# An antibody Fv against a nitrile hydratase domain-containing protein

Our target was the nitrile hydratase alpha/thiocyanate hydrolase gamma domain-containing protein from Paenibacillaceae.

Target sequence: MSKGEQLRQQIIQKAWADPAFKQLLLSDPRKALKEAFQIDVPPHIQLETLEETDSRYYLVIPPNPSTAIRNASDANVRAEW

Starting Fv, numbered sequentially along each chain: VH: EVTLKESGPALVKPTQTLTLTCTFSGFSLSTDGVGVGWIRQPPGKALEWLANIMSSDLKYYNPSLKNRLTISKDTSKNQVVLTMTNMDPVDTATYYCARIFASSFAVWGQGTMVTVSS VL: DIQMTQSPSSLSASVGDRVTITCLASEDIFSFAAWYQQKPGKAPKLLIYAADNLYSGVPSRFSGSGSGTDYTLTISSLQPEDFATYYCQQHGARPATFGGGTKVEIK

Co-folded model of the target and the binder:
Amino acid sequence: MSKGEQLRQQIIQKAWADPAFKQLLLSDPRKALKEAFQIDVPPHIQLETLEETDSRYYLVIPPNPSTAIRNASDANVRAEW
Amino acid sequence: EVTLKESGPALVKPTQTLTLTCTFSGFSLSTDGVGVGWIRQPPGKALEWLANIMSSDLKYYNPSLKNRLTISKDTSKNQVVLTMTNMDPVDTATYYCARIFASSFAVWGQGTMVTVSS
Amino acid sequence: DIQMTQSPSSLSASVGDRVTITCLASEDIFSFAAWYQQKPGKAPKLLIYAADNLYSGVPSRFSGSGSGTDYTLTISSLQPEDFATYYCQQHGARPATFGGGTKVEIK
């Protein structure tokens, strides 16, 4: 499991366990992540949080990796979620 | 340099209310991602978390003590105050305040010993 | 409440030894674990946060590892200033809880 995947799971687990953190994460995710994890999201990154329900799901389509020169070596990629 | 210092009475009688003040320097509770927590340690025993207050004004209390604890902050004075009602001899401990970093307690005050006895 | 069972409760070691201290959480704490060092009459100091992150200013001989319920603090080469009591702490569930401590003594 990558650092980014681990961090995403930790954020979700904390939101499930802490309703006040969840509300802050939904309204001001930069402040929530700084407060709980000491993570500084770069200012050029737009970060939105969405809450799924029993009847509302999100299919997330990430950027197509093939639009960059495809490289099979390894990921020097920073952890993302 | 980040420092914190606890102040309050050294001796409290059973049933009284304890008021502890944490005065700190080197950081401000107006800064995002900052918080102060309270932890106690009975003599020779393990640490016990009491309460946290964050710059966002989120407050967290140990559920076993929640009806007895109140935490507040005065950002302009660089102070956090903890009150604990209905003190009992089992509450005898060293009380620490600490700066919160990534939901952990990074910098601690020296602690203040509070004895609860008749 | 999540119980943190810390072992051993004490150990004797020589300077230069590799020391390993473990904490077992009673349920998954999702790597929300910290490690503290405390010397007699002093406040604790943070060593490791989020299971494996070294806090600023802490010597690199300290490291943390683990996931799920099992967490470990390692001192790769014990130094004279490392004789102290060590505590683990979880904040995966409220209340945050601490282990009972491990006293590391000189042999």

Every structure and every effect on binding described here was computed, and none was measured.

## The VH loops

We began in CDR-H3, with A to H at position 102 of VH. Versus the running best, at that point the starting design, this variant was probably the weaker binder. The alanine had rested against target F37 and Q38, whereas the histidine variant could not be placed reliably. Perhaps the ring was too bulky for that spot, but there were no new contacts to check this against.

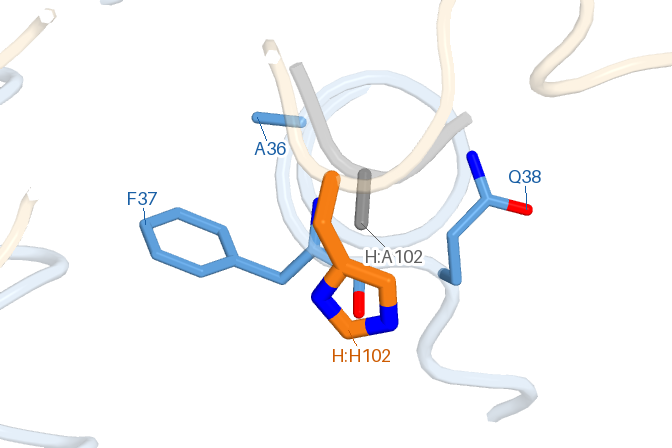
A to H at VH position 102, with the old side chain in gray, the new one in orange, and target A36, F37 and Q38 in blue. These views use one predicted model apiece and draw its polar contacts as dashes; a bond that most other predictions lack is treated as absent in the text.

Following G to L at position 33 of VH, in CDR-H1, predicted binding was reduced. The glycine had made a backbone hydrogen bond to target Q38, and with leucine the modelled complex became uncertain. Glycine lets a backbone come unusually close to its partner, so a side chain may have been in the way.

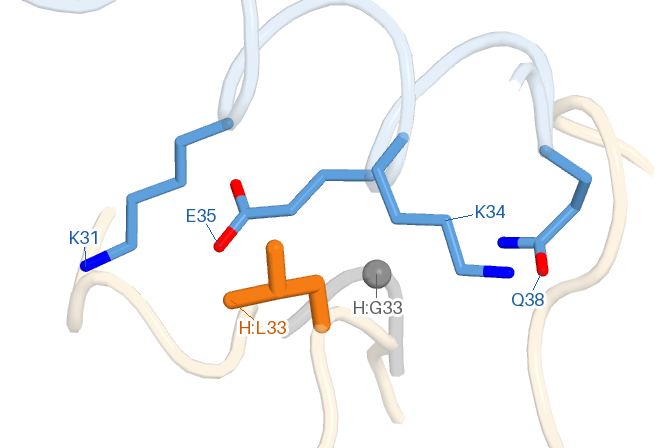
G to L at VH position 33, with target K31, K34, E35 and Q38.

Carrying both M to Y at position 54 and F to M at position 101 of VH, the binder was expected to attach less firmly. M54, in CDR-H2, had lain against target E35, and F101, in CDR-H3, against target Q38. No dependable arrangement emerged for the variant, and we could not assign the loss to either edit.

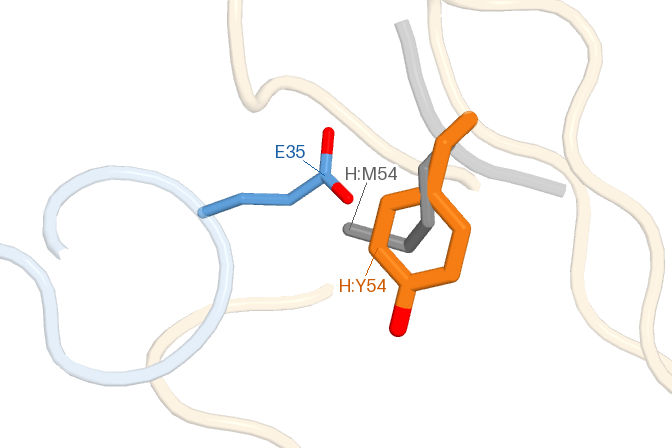
M to Y at VH position 54 beside target E35, with the variant overlaid on the earlier design's pose.

Next came M to W at position 54 of VH, on its own. Compared with the running best, it was predicted to be the weaker binder. Methionine is slim and flexible, and could adapt to target E35. The tryptophan variant had no clear placement, possibly because its rigid double ring needed more room than the site offered.

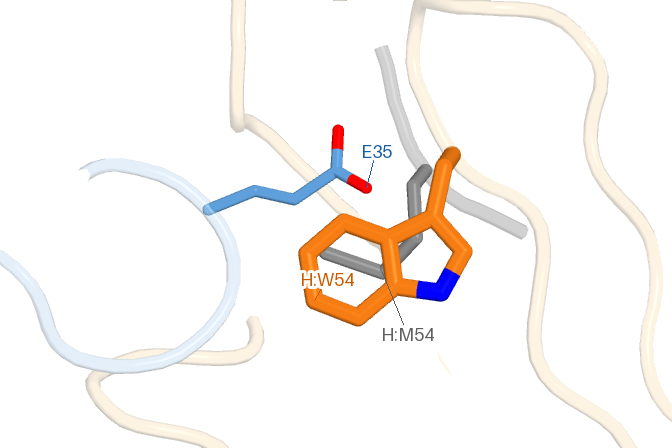
M to W at VH position 54 beside target E35, superimposed on the earlier design's pose.

## The CDR-L3 loop

After G to P at position 92 of VL, computed binding to the target fell. This glycine had no lasting contact with the target, and the proline variant gave no trustworthy complex, so contacts did not explain the result. Proline restricts the backbone and lacks an amide hydrogen, either of which might have disturbed the loop.

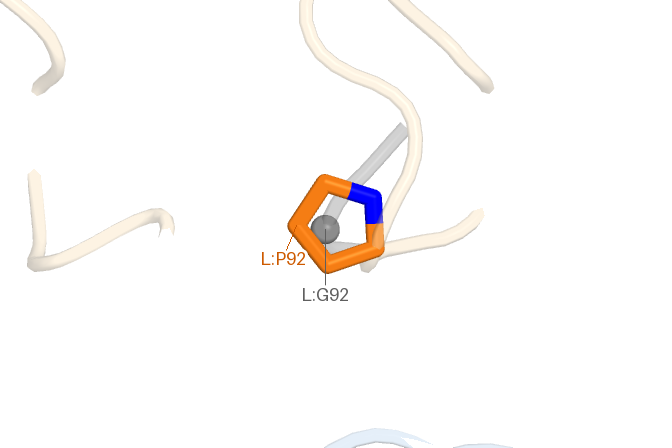
G to P at VL position 92, with no target residue near enough to be drawn.

With G to L at position 92 of VL, the binder was predicted to attach more firmly. Where glycine had held nothing steadily, leucine settled against target K14 and A17 and made a backbone hydrogen bond to K14. Lysine is charged only at its tip, and its hydrocarbon stem, together with the methyl of A17, plausibly gave leucine a nonpolar surface to cover.

The effects spread across both chains. VL F32 gained contact with target K14, VH Y60 with target A20, and VH S56 with target K31. Meanwhile, VH D32 lost its packing and salt bridge with K31, and VH S56 lost its backbone hydrogen bond to target E35. This variant became the running best, and L92 was carried forward.

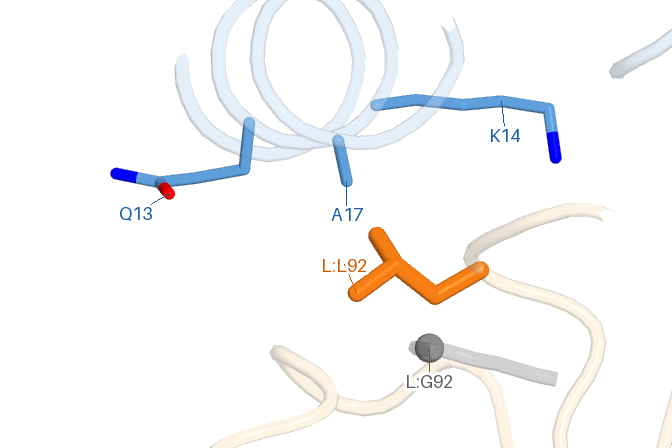
G to L at VL position 92, with target Q13, K14 and A17.

## Around target E35 and F37

We then had M to H at position 54 together with S to V at position 103, both in VH. Against the new running best, this variant was probably the weaker binder. Histidine still leaned on target E35, as methionine had. In CDR-H3, S103 had been hydrogen-bonded to the backbone of target A36, and valine, lacking a hydroxyl, merely sat against that residue. VH S56 also lost target K31, and VH A102 lost target F37. The missing hydrogen bond was a reasonable suspect, though neither edit was tested alone.

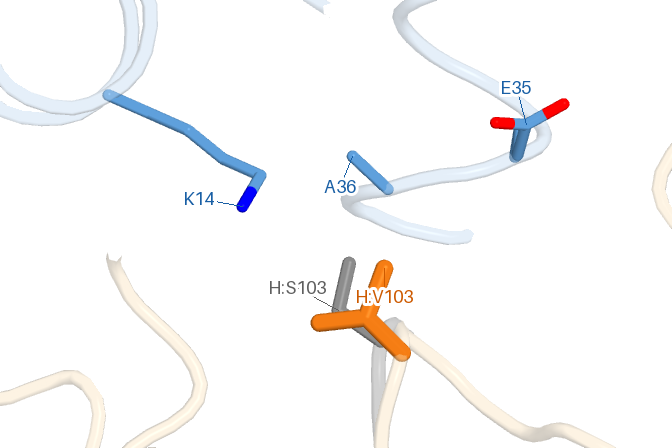
S to V at VH position 103, with target K14, E35 and A36.

Following L to R at position 58 of VH and A to Y at position 93 of VL, modelled binding was reduced. In CDR-H2, arginine kept the leucine's contact with target L24 and added a hydrogen bond to the backbone of target A20. In CDR-L3, tyrosine met target A17 just as alanine had. The only contact lost was between VH S56 and target K31, so the contacts said little about why the pair fared worse.

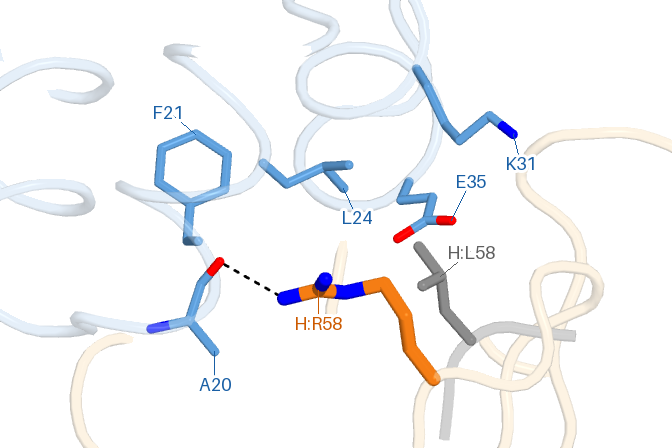
L to R at VH position 58, with target A20, F21, L24, K31 and E35.

Carrying G to N at position 33 of VH, the Fv was expected to hold the target less firmly. Asparagine made a hydrogen bond to target K31 and touched target K34, but the glycine's backbone bond to Q38 was gone. Both a nonpolar and a polar replacement had now done worse here, which suggested that the loop relied on glycine's small size or backbone freedom.

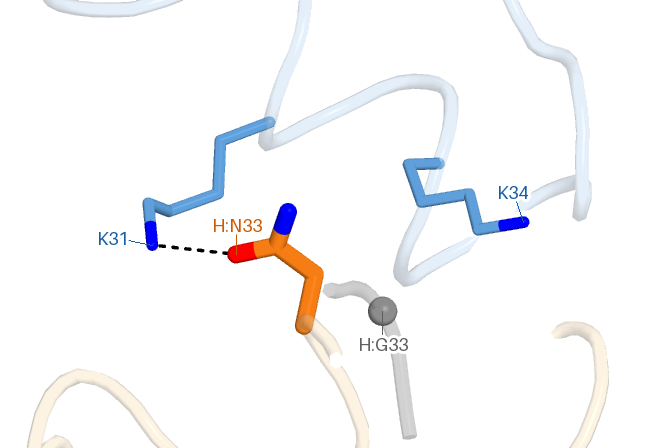
G to N at VH position 33, with target K31 and K34.

The next edit was M to F at position 54 of VH. Versus the running best, this was probably about as good a binder, and methionine stayed. Phenylalanine lay against target E35, as methionine had, with no changes elsewhere. So an aromatic ring could fit here, at least with VL L92 present. The earlier tryptophan may simply have been too large, while tyrosine and histidine had only appeared alongside other edits.

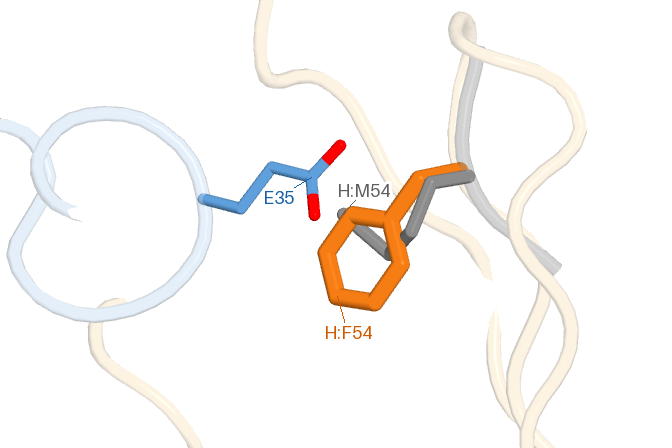
M to F at VH position 54, with target E35.

After F to V at position 32 of VL, in CDR-L1, predicted binding dropped sharply. The phenylalanine had contacted target Q10, K14 and F37, bridging residues far apart in the target's sequence. With valine, no reliable binding geometry was found. A short, branched side chain presumably could not span that surface or replace the aromatic contact with F37.

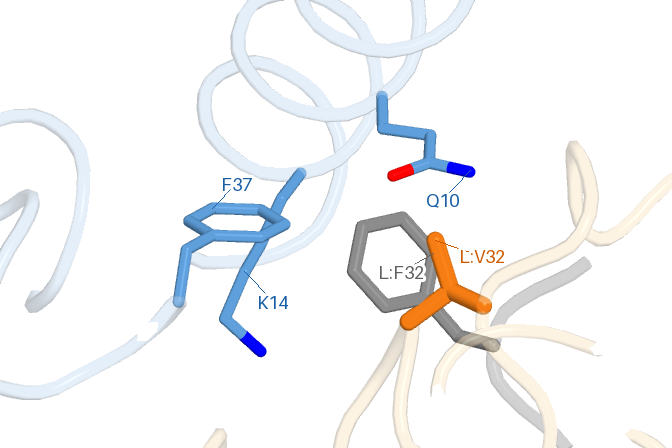
F to V at VL position 32, with target Q10, K14 and F37.

With A to N at position 102 of VH, the binder was predicted to attach with about equal firmness. Asparagine rested on target F37, as alanine did in the running best, and VL A93 picked up a contact with target D18. The position seemed to have room for a modest polar side chain, although the larger histidine had done worse in the starting design. Alanine was kept.

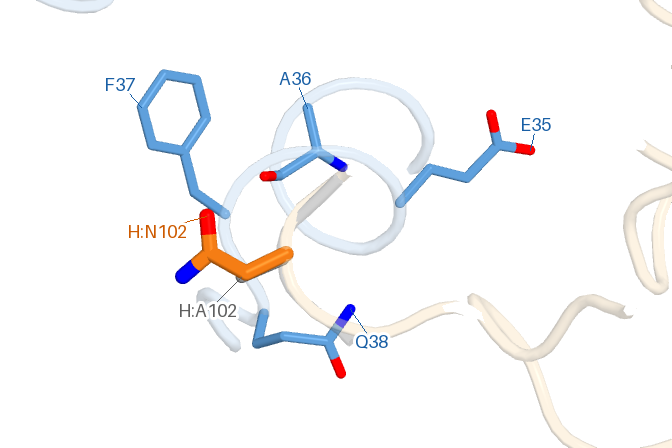
A to N at VH position 102, with target E35, A36, F37 and Q38.

## The VL loops and CDR-H2

Then came S to L at position 31 and H to N at position 91, both in VL. Set against the running best, this variant was predicted to be the stronger binder. In CDR-L1, serine had only grazed target Q10, whereas leucine reached target Q6. In CDR-L3, asparagine preserved the histidine's backbone hydrogen bond to target K14.

Elsewhere, VL F30 gained target Q9 and VH A102 gained target Q38, while VH S56 let go of target K31 and VL A93 of target A17. Broader coverage of the glutamine-rich helix may have helped, but the gain belonged to the pair, and both edits entered the running best.

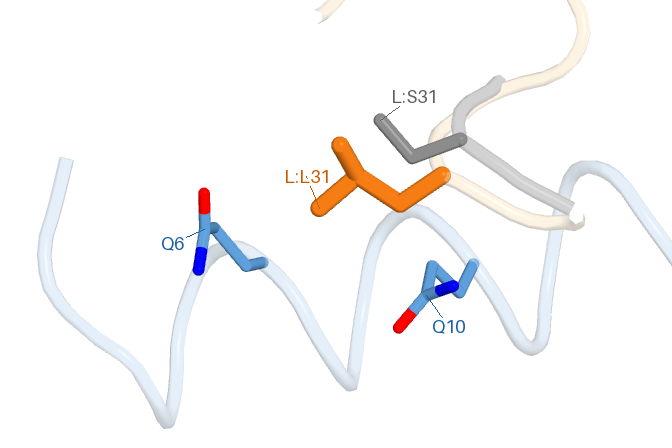
S to L at VL position 31, with target Q6 and Q10.

Following A to F at position 96 of VL, in CDR-L3, computed binding was enhanced. Alanine had made no consistent contact, and even phenylalanine only brushed target K14 and D18. The clearer changes were in the other chain. VH Y60 now lay against target D18 and hydrogen-bonded to it, and VH D32 regained contact with target K31, although VH A102 lost target F37. The ring may therefore have acted indirectly, filling space near the junction of VH and VL and steadying the neighboring loops. F96 was carried forward.

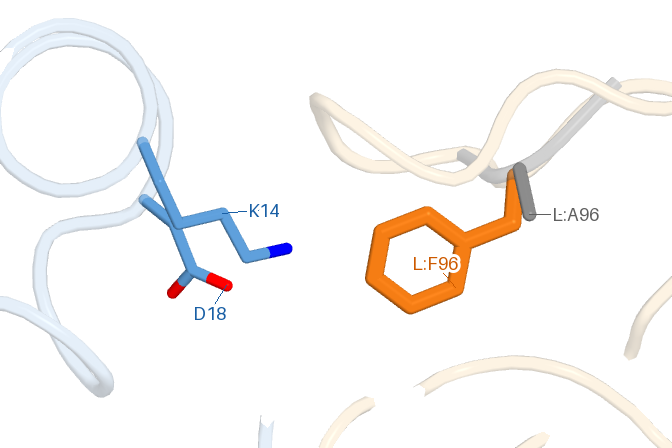
A to F at VL position 96, with target K14 and D18.

Carrying N to W at position 91 of VL, the binder was expected to hold on about as firmly as before. The backbone hydrogen bond to target K14 survived, though VL L92 no longer nestled against that lysine. Histidine, asparagine and tryptophan had all supported this bond, which suggested that the backbone mattered more here than the side chain. The running best kept N91.

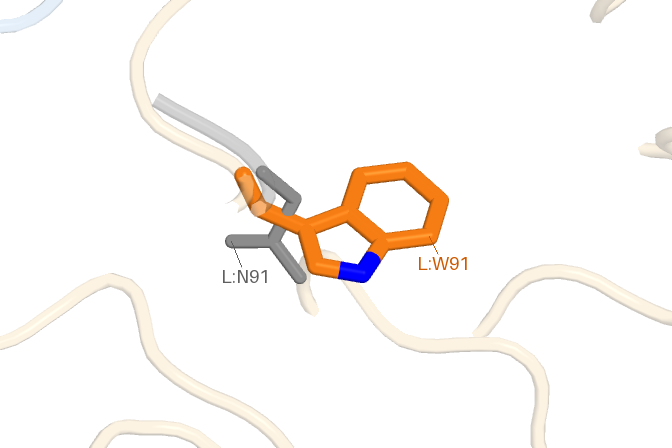
N to W at VL position 91, with no target residue close enough to appear.

Back in CDR-H2, we had S to N at position 56 of VH. Relative to the running best, this variant was probably the weaker binder. By now the serine sat against target L24 and bonded to target E35 through both its backbone and its side chain. Asparagine retained only side-chain hydrogen bonding to E35. VH Y60 also lost its hold on target D18, while VH A102 regained target F37. The longer side chain may have nudged the loop away from the target.

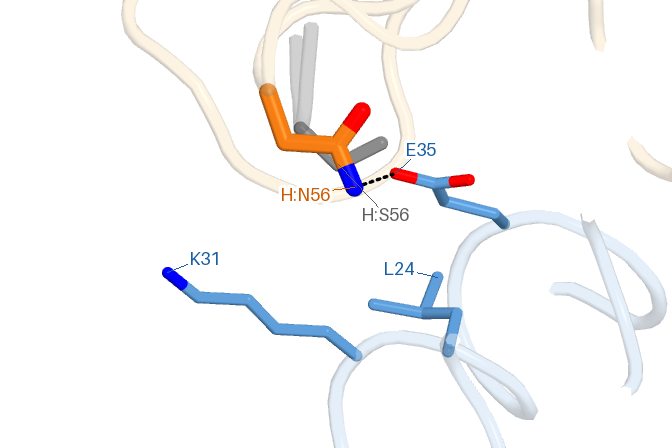
S to N at VH position 56, with target L24, K31 and E35.

After L to S at position 31 and R to Y at position 94, both in VL, predicted binding was reduced. Leucine had been covering target Q6 and Q10, and the restored serine only skimmed Q10. In CDR-L3, arginine had lacked a stable target contact, and tyrosine made only glancing contact with target D18 and P19. This fitted a useful role for L31, although that position was again edited with another.

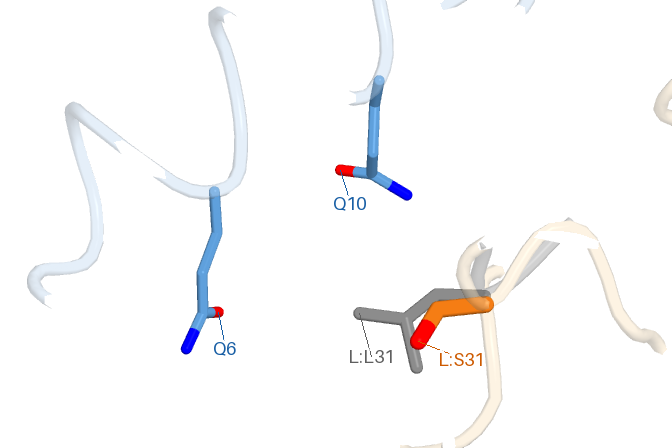
L to S at VL position 31, with target Q6 and Q10.

## The whole interface

The overall best design carried four edits, all in VL: S to L at position 31, H to N at position 91, G to L at position 92 and A to F at position 96. It was predicted to bind far better than the start, and its interface was modelled with confidence.

Its sequence was: VH: EVTLKESGPALVKPTQTLTLTCTFSGFSLSTDGVGVGWIRQPPGKALEWLANIMSSDLKYYNPSLKNRLTISKDTSKNQVVLTMTNMDPVDTATYYCARIFASSFAVWGQGTMVTVSS VL: DIQMTQSPSSLSASVGDRVTITCLASEDIFLFAAWYQQKPGKAPKLLIYAADNLYSGVPSRFSGSGSGTDYTLTISSLQPEDFATYYCQQNLARPFTFGGGTKVEIK

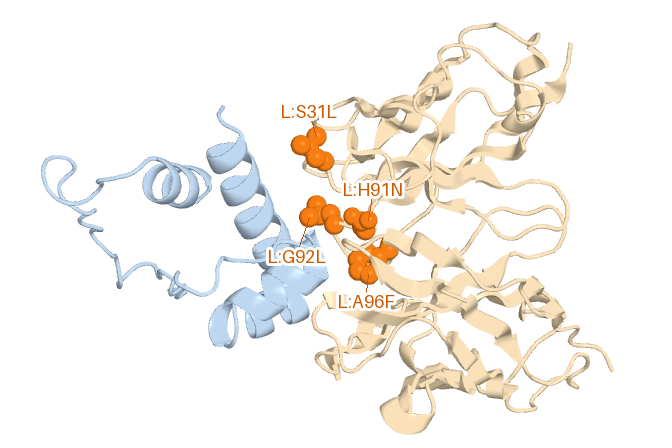
The final complex, with the target in pale blue, the binder in pale orange, and the side chains that differ from the start as orange spheres.

So what did this target want from a binder? In VL, the predictions favored substantial nonpolar side chains along the target's helical stretch from Q6 to A17. The clearest cases were aromatic F32, spanning target Q10, K14 and F37, and L92, covering target K14 and A17. They also favored F96 at the edge of contact, and L31 as introduced with N91, whose backbone bonded to target K14. F30 lay along the same helix but was never varied.

In VH, the predictions favored keeping small residues where hydrogen bonds formed: G33 with target Q38, S56 with target E35 and, less certainly, S103 with target A36. The bond from Y60 to target D18 returned with one gain and disappeared with one loss, so it seemed worth preserving. Position 54 accepted methionine or phenylalanine, and position 102 accepted alanine or asparagine.

The predictions argued against leucine or asparagine at VH 33, tryptophan at VH 54, asparagine at VH 56, histidine at VH 102 and proline at VL 92, and most strongly against shrinking VL F32 to valine.